Side-chain replacements in a minibinder against a dehydrogenase-like protein

The target was a trans-1,2-dihydrobenzene-1,2-diol dehydrogenase-like protein from Boreoeutheria, possibly a single domain of it: PHLSLDPFPVLSSSLYGLQAIWTRFFPAVDALKSALAQGIVGDLRVARAEFGVNLTHVPRAIDAAQAGGSLLDLGIYCVQFISMVFNGQRPEKISAVGRLYETGVDDTVSVLLQYPGGVHASFTCSITAELSNTASVSGTKGMVQ

The starting design was a 63-residue minibinder with three helices: MSKKEKKETKEAIFKQFAEDLVYLDILFLTDRDEFREFAKEIEEKYGLPPGVLEKKLEEQMNQ

Backbone model:
């Protein structure tokens, strides 16, 4: 295969390496699934993720007509992480707050997801604020990050 | 509309968008036929290019 999808520091490119950034900061999916199956965290209590990268110099990311915005470009990674942790279970309730960027896309959004038994997840995504870009799962016996 | 009503409307919009994306992702994992129908509905609802949601989710999974 030709070079990776993590383009060599390409500013303003339509092909930017969000997946590569995500992969550097988040646990490998296979290792996380194995840890959950082995019960390393005990009874699950909390999952968290955040993904924030300043993309305001990337024309597609700030253009609603090209499906830009923090949720569609960054938040979907957080959503997939959380959905994987809960094996596609539907949350009972979702709450969200956020702000808009001047072009009309979502700038920064925080979301809380509530699941049966008082277990919950949350994430924050932003196209204007750099965040820690971490994901974790915690329970009664420990944490995997 | 009052300031309170405008604030509550913005929060409802973010809530609805976040809900739609969460449910869309669940369907992507569990029921691809229903995923495609819901994706079209969401694309029309938010004015997104046709097919963009499936493309984004597939690219994320494959890479």
């Amino acid at each position: 295969p030709h070079l990776s999808l993590d383009p060599f520091p390409v500013l303003s490119s339509s092909l930017y390496g969000l997946q590569a950034i995500w992969t550097r900061f988040f646990p490998a999916v296979d290792a996380l699934k194995s840890a959950l199956a082995q019960g390393i965290v005990g009874d699950l209590r909390v999952a968290r993720a955040e993904f924030g990268v300043n993309l305001t110099h990337v024309p597609r990311a700030i253009d609603a007509a090209q499906a830009g915005g923090s949720l569609l470009d960054l938040g979907i990674y957080c959503v997939q992480f959380i959905s994987m942790v809960f094996n596609g279970q539907r949350p009972e309730k979702i709450s969200a707050v956020g702000r808009l960027y001047e072009t009309g896309v979502d700038d920064t959004v925080s979301v809380l997801l509530q699941y049966p038994g008082g277990v919950h997840a949350s994430f924050t995504c932003s196209i204007t604020a750099e965040l820690s870009n971490t994901a974790s799962v915690s329970g009664t016996k420990g944490m995997v990050q | 509309m009052s300031k309170k009503e405008k604030k509550e409307t913005k929060e409802a919009i973010f809530k609805q968008f976040a809900e739609d994306l969460v449910y869309l992702d669940i369907l992507f994992l569990t029921d691809r036929d229903e995923f495609r129908e819901f994706a079209k509905e969401i694309e029309e609802k938010y004015g997104l290019p046709p097919g963009v949601l499936e493309k984004k989710l597939e690219e994320q999974m494959n890479q």

The site spanned both strands and helices of the target. Binder helix 1 ran from a strand surface that included target Ile94, Val97 and Val111 to the helical residues Leu71, Leu72 and Val79. Binder helix 3 lay against target Ala67, Leu72, Ile76 and Tyr77, and formed a salt bridge with target Asp73.

All structures here were computed, and every gain, loss or unchanged result is likewise an estimate rather than a measurement. Each step made several replacements in the parent, the best binder design up to that point, and they were carried forward only if the variant improved on it.

1. The replacements p.Glu11Val, p.Glu59Gln and p.Gln63Phe gave a comparable predicted binder, so the starting design remained the parent. Binder Gln59 gained packing against target Leu15 and a backbone hydrogen bond to target Gln19. Binder positions 11 and 63 only grazed the target before and after, which probably left their new hydrophobic side chains little to bury.

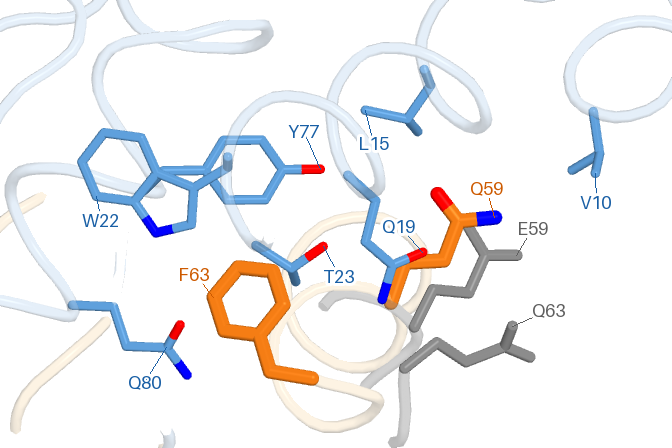
The p.Gln63Phe and p.Glu59Gln sites near target Leu15, Gln19 and Tyr77, with the old binder laid onto the new pose, old side chains gray, new ones orange and target residues blue. Only one of the repeated predictions is pictured each time, with dashes for its possible hydrogen bonds; some don't hold up in repeat predictions, and the text doesn't count them.

2. With p.Glu19Leu and p.Ile26His, the design was a poorer predicted binder. Binder Leu19 rested on target Ile94 just as the glutamate had. His26 traded isoleucine's packing against target Gly88 and Arg90 for a hydrogen bond to the Gly88 backbone, while binder Tyr23 left target Pro91 and Ile94 for Arg90. The polar contact may not have repaid the lost packing.

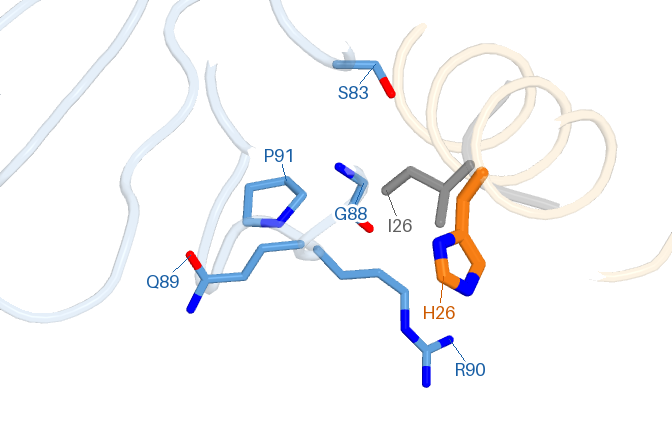
The p.Ile26His site beside target Gly88, Arg90 and Pro91.

3. Pairing p.Glu11Gly with p.Gln60Met produced a better predicted binder, which became the parent. Binder Met60 lost glutamine's hydrogen bonds but still lay against target Ile76, Tyr77 and Gln80, a surface that can accommodate a flexible, nonpolar chain. Position 11 stayed marginal. Elsewhere, binder Phe14 reached target Asp106 and binder Leu21 reached target Ile76, so the benefit may have been spread across the interface.

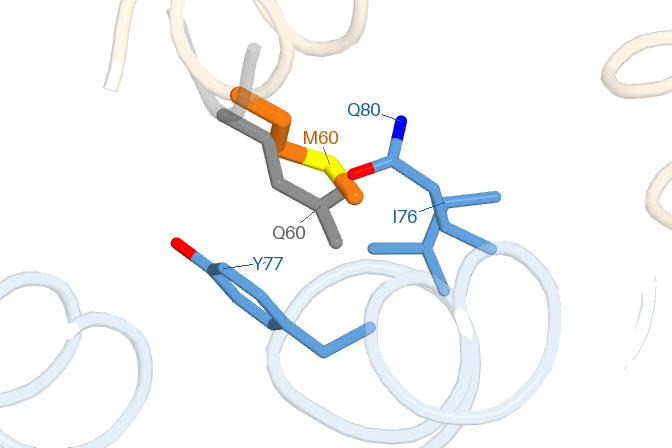
The p.Gln60Met site with target Ile76, Tyr77 and Gln80.

4. Next, p.Leu21Val and p.Val22Phe yielded a poorer predicted binder. The shorter Val21 kept target Leu71 but let go of Leu72 and Ile76. Phe22 retained valine's partners and added target Ile82. An extra contact need not mean a better fit: the ring may have been too bulky, although the loss at position 21 could also explain the result.

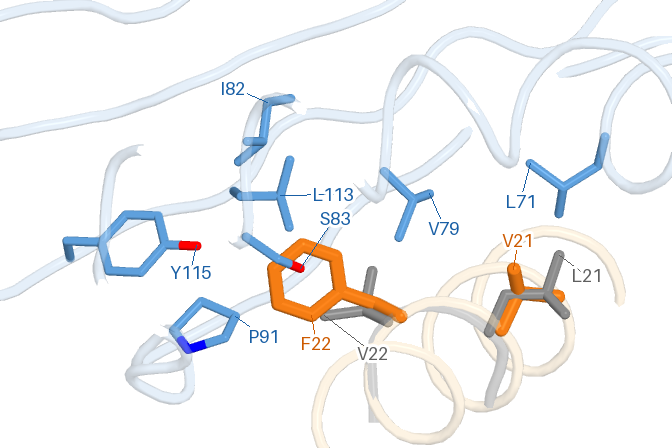
The p.Val22Phe and p.Leu21Val sites among target Leu71, Val79, Ile82 and Leu113.

5. The combination of p.Lys15Tyr, p.Phe17Trp and p.Val22Phe was a far poorer predicted binder. Tyr15 settled on target Ile94, and Trp17 kept target Leu71 and Leu72. Phe22 reached target Ile82 and Phe123 but lost Ile94, while binder Leu21 lost its packing against target Leu72. Enlarging several side chains on one helix plausibly disturbed how it sat.

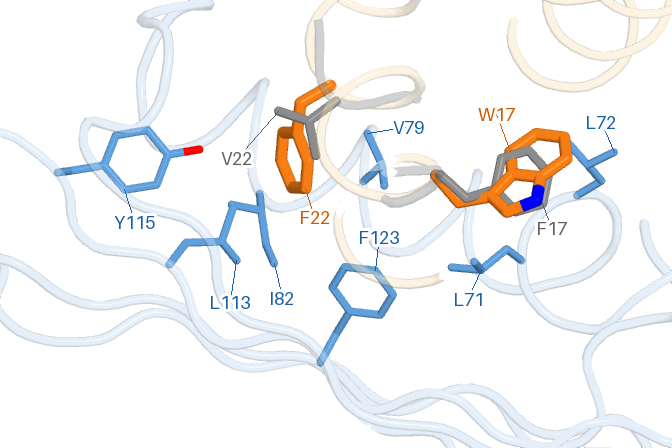
The p.Val22Phe and p.Phe17Trp sites with target Leu71, Leu72, Ile82 and Phe123.

6. Introducing p.Lys15His, p.Val22Gly and p.Leu48Val made a much poorer predicted binder. Binder Val22 had nestled among target Val79, Pro91, Ile94 and Leu113, and glycine had no side chain to fill that space. Val48 largely withdrew from target Ala67 and Leu72, position 15 stayed peripheral, and the binder shifted. Lost hydrophobic burial was the likely cost.

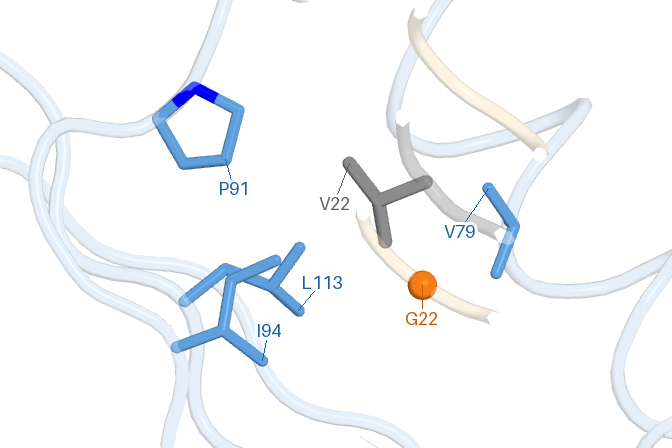
The p.Val22Gly site facing target Val79, Pro91, Ile94 and Leu113.

7. Together, p.Leu21Ile, p.Asp25Glu and p.Glu43Thr gave a better predicted binder and were carried forward. Ile21 held target Leu71 and Leu72 but released Ile76. The longer Glu25 lay along target Ile76 and Val79, giving up aspartate's hydrogen bond to target Ser83, while Thr43 stayed off the interface. The pose moved: binder Phe17 left the target leucines, and binder Glu19 gained packing on target Ser95 and Ala96 and a hydrogen bond to the Ala96 backbone. This reseating may have mattered more than any single side chain.

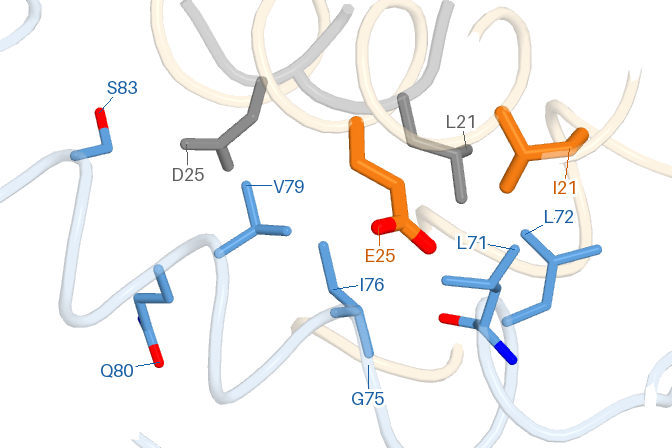
The p.Asp25Glu and p.Leu21Ile sites along target Leu71, Leu72, Ile76 and Val79.

8. The variant with p.Glu19Ile, p.Ile26Met, p.Lys56Leu and p.Met61Ile was a poorer predicted binder. Leu56 preserved lysine's packing but could make neither its salt bridge to target Asp73 nor its hydrogen bond to the target Ala67 backbone. Ile19 similarly lost the bond to target Ala96, and Ile61 came away from target Ile76, Tyr77 and Gln80. Met26 added target Leu113, apparently too little compensation.

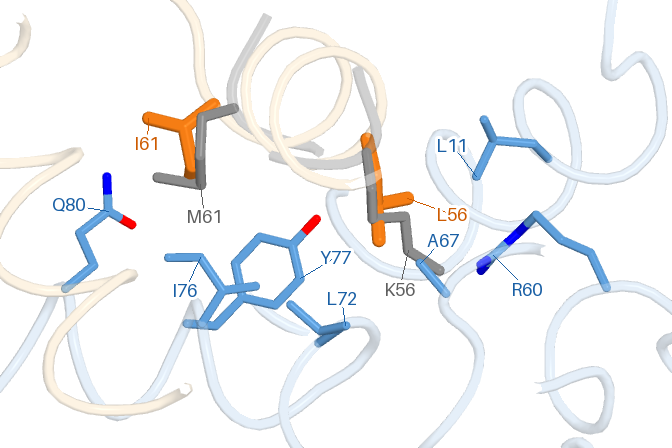
The p.Lys56Leu and p.Met61Ile sites with target Ala67, Leu72, Ile76 and Tyr77.

9. After p.Leu29Asn, p.Thr30Tyr, p.Leu48Lys and p.Leu57Arg, the design was a far poorer predicted binder. Binder Leu29 had covered target Val79 and Gln80, and binder Leu57 had covered target Leu72 and Ile76. Their polar successors found no lasting partners, nor did Lys48. Tyr30 added contact with target Asn87, but the pose shifted, probably reflecting the loss of leucines that suited this nonpolar surface.

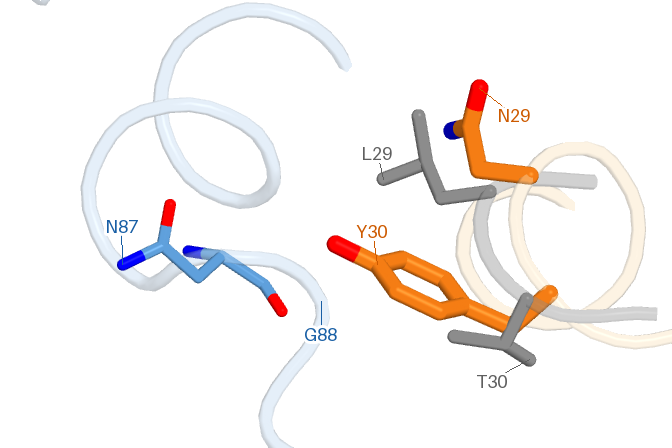
The p.Thr30Tyr and p.Leu29Asn sites near target Asn87 and Gly88, with the old binder laid onto the new pose.

10. Making p.Tyr23Phe and p.Glu34Pro left a similar predicted binder, and the parent stayed. Without its hydroxyl, binder residue 23 leaned on target Arg90 instead of hydrogen bonding to it, and still met target Ile94. Pro34 gave up a salt bridge to the same arginine. Those polar links seemed dispensable, perhaps because water competes for them.

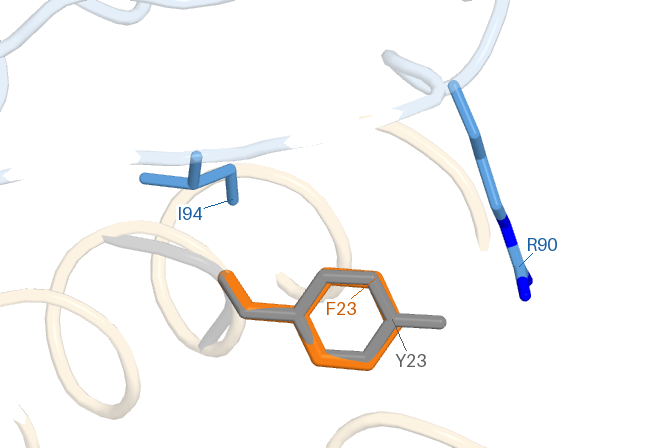
The p.Tyr23Phe site beside target Arg90 and Ile94.

11. The pair p.Phe14Leu and p.Lys15Glu made neither a better nor a poorer predicted binder and was not kept. Leu14 still covered target Gly98, Arg99 and Leu100, though not Asp106, suggesting that this patch did not require an aromatic ring. Glu15 moved against target Ala96 as binder Glu19 lost its hold there, possibly an even exchange.

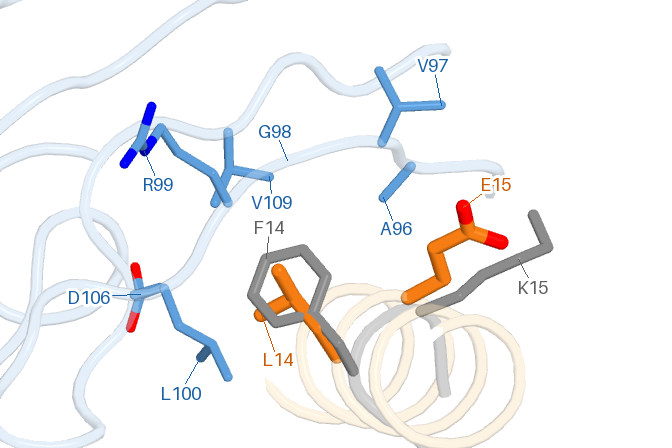
The p.Phe14Leu and p.Lys15Glu sites over target Ala96, Gly98, Arg99 and Leu100.

12. From p.Tyr23Ile and p.Val52Tyr came a poorer predicted binder. Ile23 kept target Ile94 but lost the hydrogen bond to Arg90, and the larger Tyr52 kept target Gln66 but lost Ala67. Binder Glu19 also slipped off target Ser95 and Ala96. Because losing the Arg90 bond was tolerated in step 10, altered shape at either position was the likelier cause.

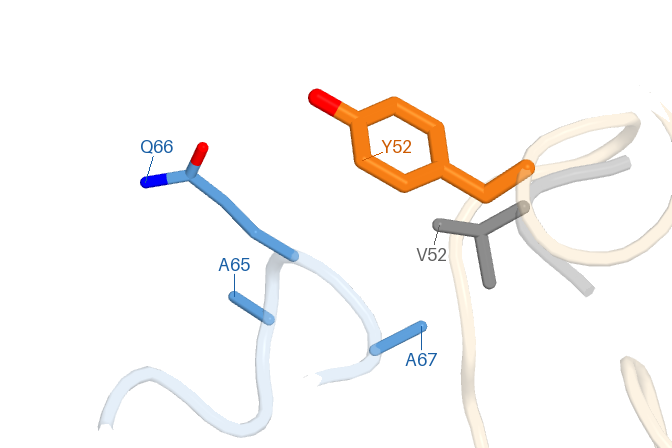
The p.Val52Tyr site next to target Ala65, Gln66 and Ala67.

13. The replacements p.Glu25Asp, p.Lys56Ser and p.Leu57Ala resulted in a much poorer predicted binder. Asp25 still touched target Ile76 and Val79. Ser56, however, lost the salt bridge to target Asp73 and only skimmed Ala67 and Leu72, while Ala57 surrendered most of the packing against target Leu72 and Ile76. Shortening these neighbors probably loosened the grip of binder helix 3.

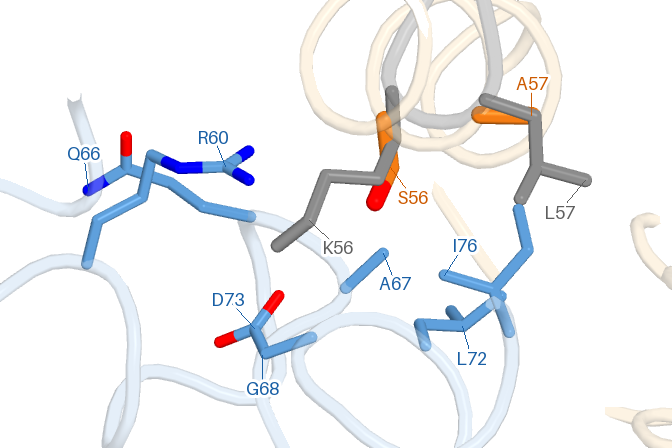
The p.Lys56Ser and p.Leu57Ala sites with target Ala67, Leu72, Asp73 and Ile76.

14. Combining p.Val22Phe, p.Tyr23Phe and p.Lys56Asn gave a far poorer predicted binder. Asn56 hydrogen bonded to target Arg60 and the Gln66 and Ala67 backbones, but lacked a charge to pair with target Asp73. Phe22 extended to target Leu113 and Phe123 as binder Glu19 lost its bond to target Ala96. Phe23, now resting only on target Arg90, had been tolerated earlier, so suspicion fell on positions 22 and 56.

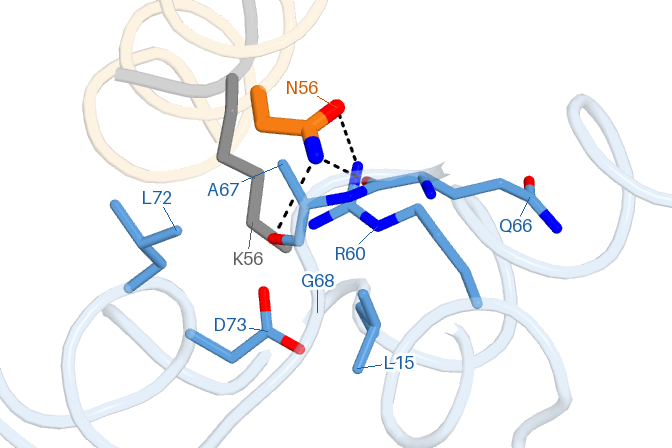
The p.Lys56Asn site among target Arg60, Gln66, Ala67 and Asp73.

15. With p.Leu29Met and p.Glu59Met, the variant was about as good a predicted binder as the parent, which was retained. Met29 kept target Gln80 and exchanged Val79 for Ile76 and Ser83. Met59 met target Leu15 as glutamate had. One sizeable nonpolar side chain could apparently stand in for another at position 29.

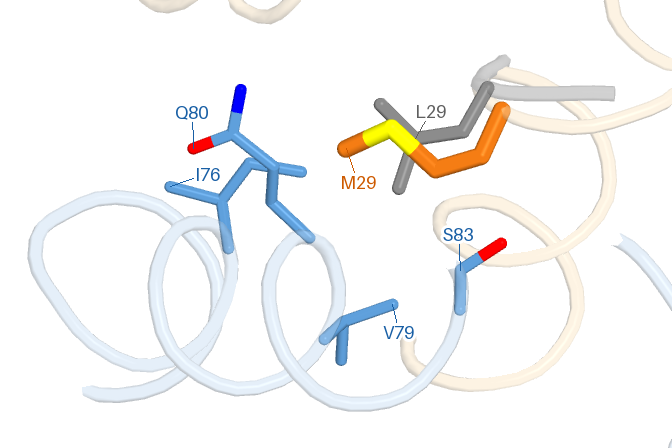
The p.Leu29Met site against target Ile76, Val79, Gln80 and Ser83.

16. Applying p.Glu34Pro and p.Leu48Phe gave a roughly equivalent predicted binder, again leaving the parent in place. Phe48 reached target Ala67, whereas leucine had merely brushed target Ala64. Pro34 removed the salt bridge to target Arg90, as in step 10, supporting the idea that this charge pair contributed little.

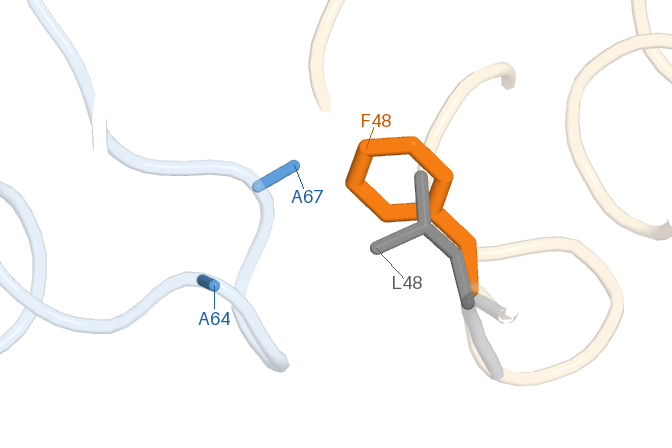
The p.Leu48Phe site near target Ala64 and Ala67.

17. The set p.Ile21Tyr, p.Leu57Gln and p.Met61Lys produced a far poorer predicted binder. Tyr21 swapped target Leu71 for Ile76, and the binder changed position. Gln57 hydrogen bonded to target Gln80 instead of covering Leu72 and Ile76, while Lys61 kept none of methionine's contacts. As in step 9, polar residues seemed ill suited to this face, though the bulky tyrosine may have shared the blame.

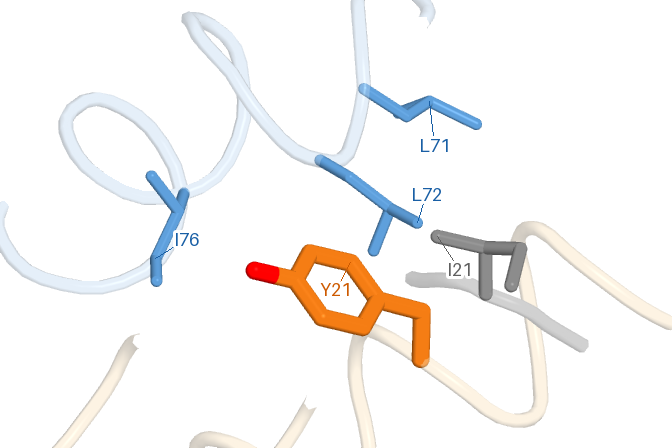
The p.Ile21Tyr site with target Leu71, Leu72 and Ile76.

18. The replacements p.Gly11Glu, p.Ala18Leu, p.Met60Gln and p.Met61Leu made a better predicted binder and a new parent. Where alanine had hardly reached the target, binder Leu18 filled the space among target Leu71, Ala96, Val97, Asp106 and Val109. Gln60 hydrogen bonded to target Tyr77 and the Asp73 backbone, Leu61 kept target Ile76 and Tyr77, and Glu11 had no stable partner. The new burial at position 18 was a plausible cause, but was not tested alone. Both replacements from step 3 were reversed here, so neither was essential in this setting.

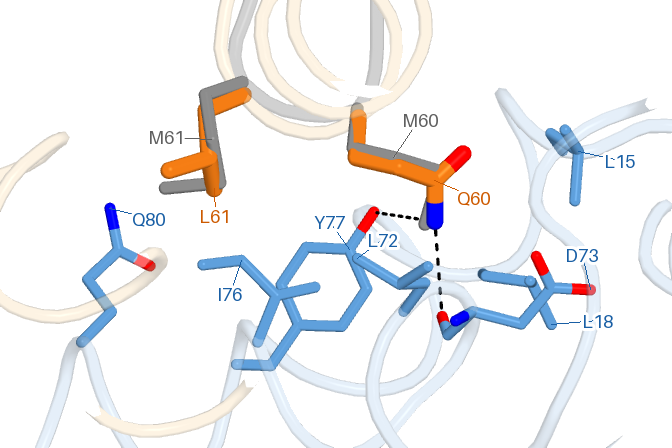
The p.Met60Gln and p.Met61Leu sites by target Leu15, Asp73, Ile76 and Tyr77.

19. With p.Lys15Met, p.Val22Arg, p.Glu25Trp and p.Leu61Tyr, the design was a far poorer predicted binder. It could not be placed reliably on the target, so no new contacts were available to explain why. In the parent, binder Val22 sat among target Leu71, Ile94 and Val111, an unpromising home for a charge, and large rings at positions 25 and 61 may have crowded target Ile76.

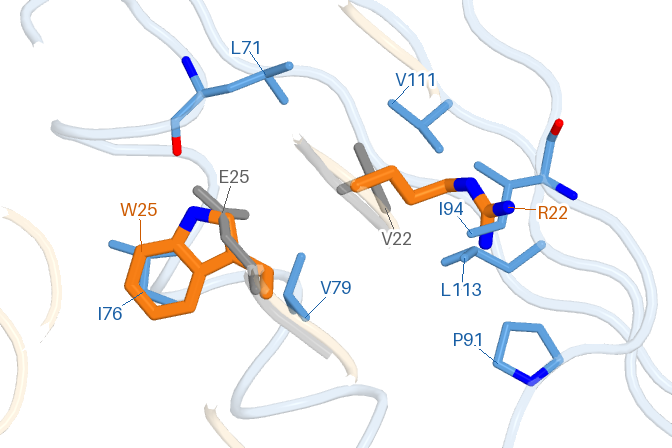
The p.Val22Arg and p.Glu25Trp sites near target Leu71, Ile76, Val79 and Ile94, with the variant laid onto the parent's pose.

The best design overall came from step 18: MSKKEKKETKEAIFKQFLEDIVYLEILFLTDRDEFREFAKEITEKYGLPPGVLEKKLEEQLNQ

It was a far better predicted binder than the starting design, with a confidently modelled interface. Its net replacements were p.Ala18Leu, p.Leu21Ile, p.Asp25Glu, p.Glu43Thr and p.Met61Leu.

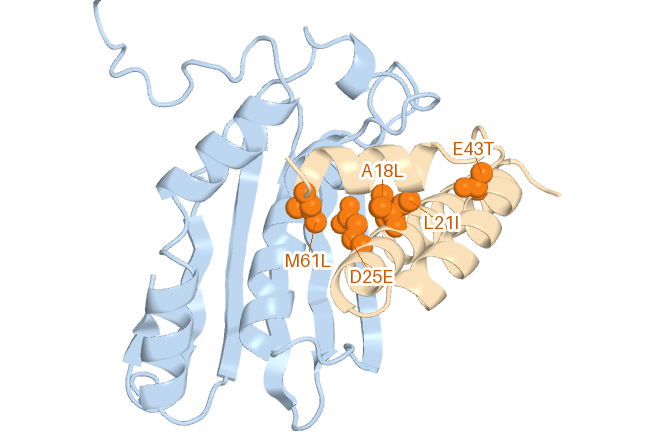
The whole final complex, with the target pale blue, the binder pale orange and the side chains that differ from the start as orange spheres.

Because replacements always came in groups, the preferences at single positions are inferences. On binder helix 1, the predictions favored a closely fitted hydrophobic face: leucine at 18 between target Leu71 and the strands, isoleucine at 21 against target Leu71 and Leu72, and a compact valine at 22. Glutamates at 19 and 25 flanked this face, reaching the target Ala96 backbone and lying along target Ile76 and Val79, respectively. Binder position 14 accepted phenylalanine or leucine, 23 tyrosine or phenylalanine, and 29 leucine or methionine.

On binder helix 3, the predictions favored lysine at 56, whose carbon chain lay on target Ala67 and Leu72 while its charge paired with Asp73. They also favored leucine at 57 and leucine or methionine at 61, covering target Leu72, Ile76 and Tyr77. Either glutamine or methionine could serve at binder position 60, and the polar links from binder positions 23 and 34 to target Arg90 appeared optional.

The changes to avoid, by these predictions, were glycine, phenylalanine or arginine at binder position 22, loss of the lysine at 56, a short side chain at 57, and polar side chains at 29, 57 or 61, even where they offered a new hydrogen bond.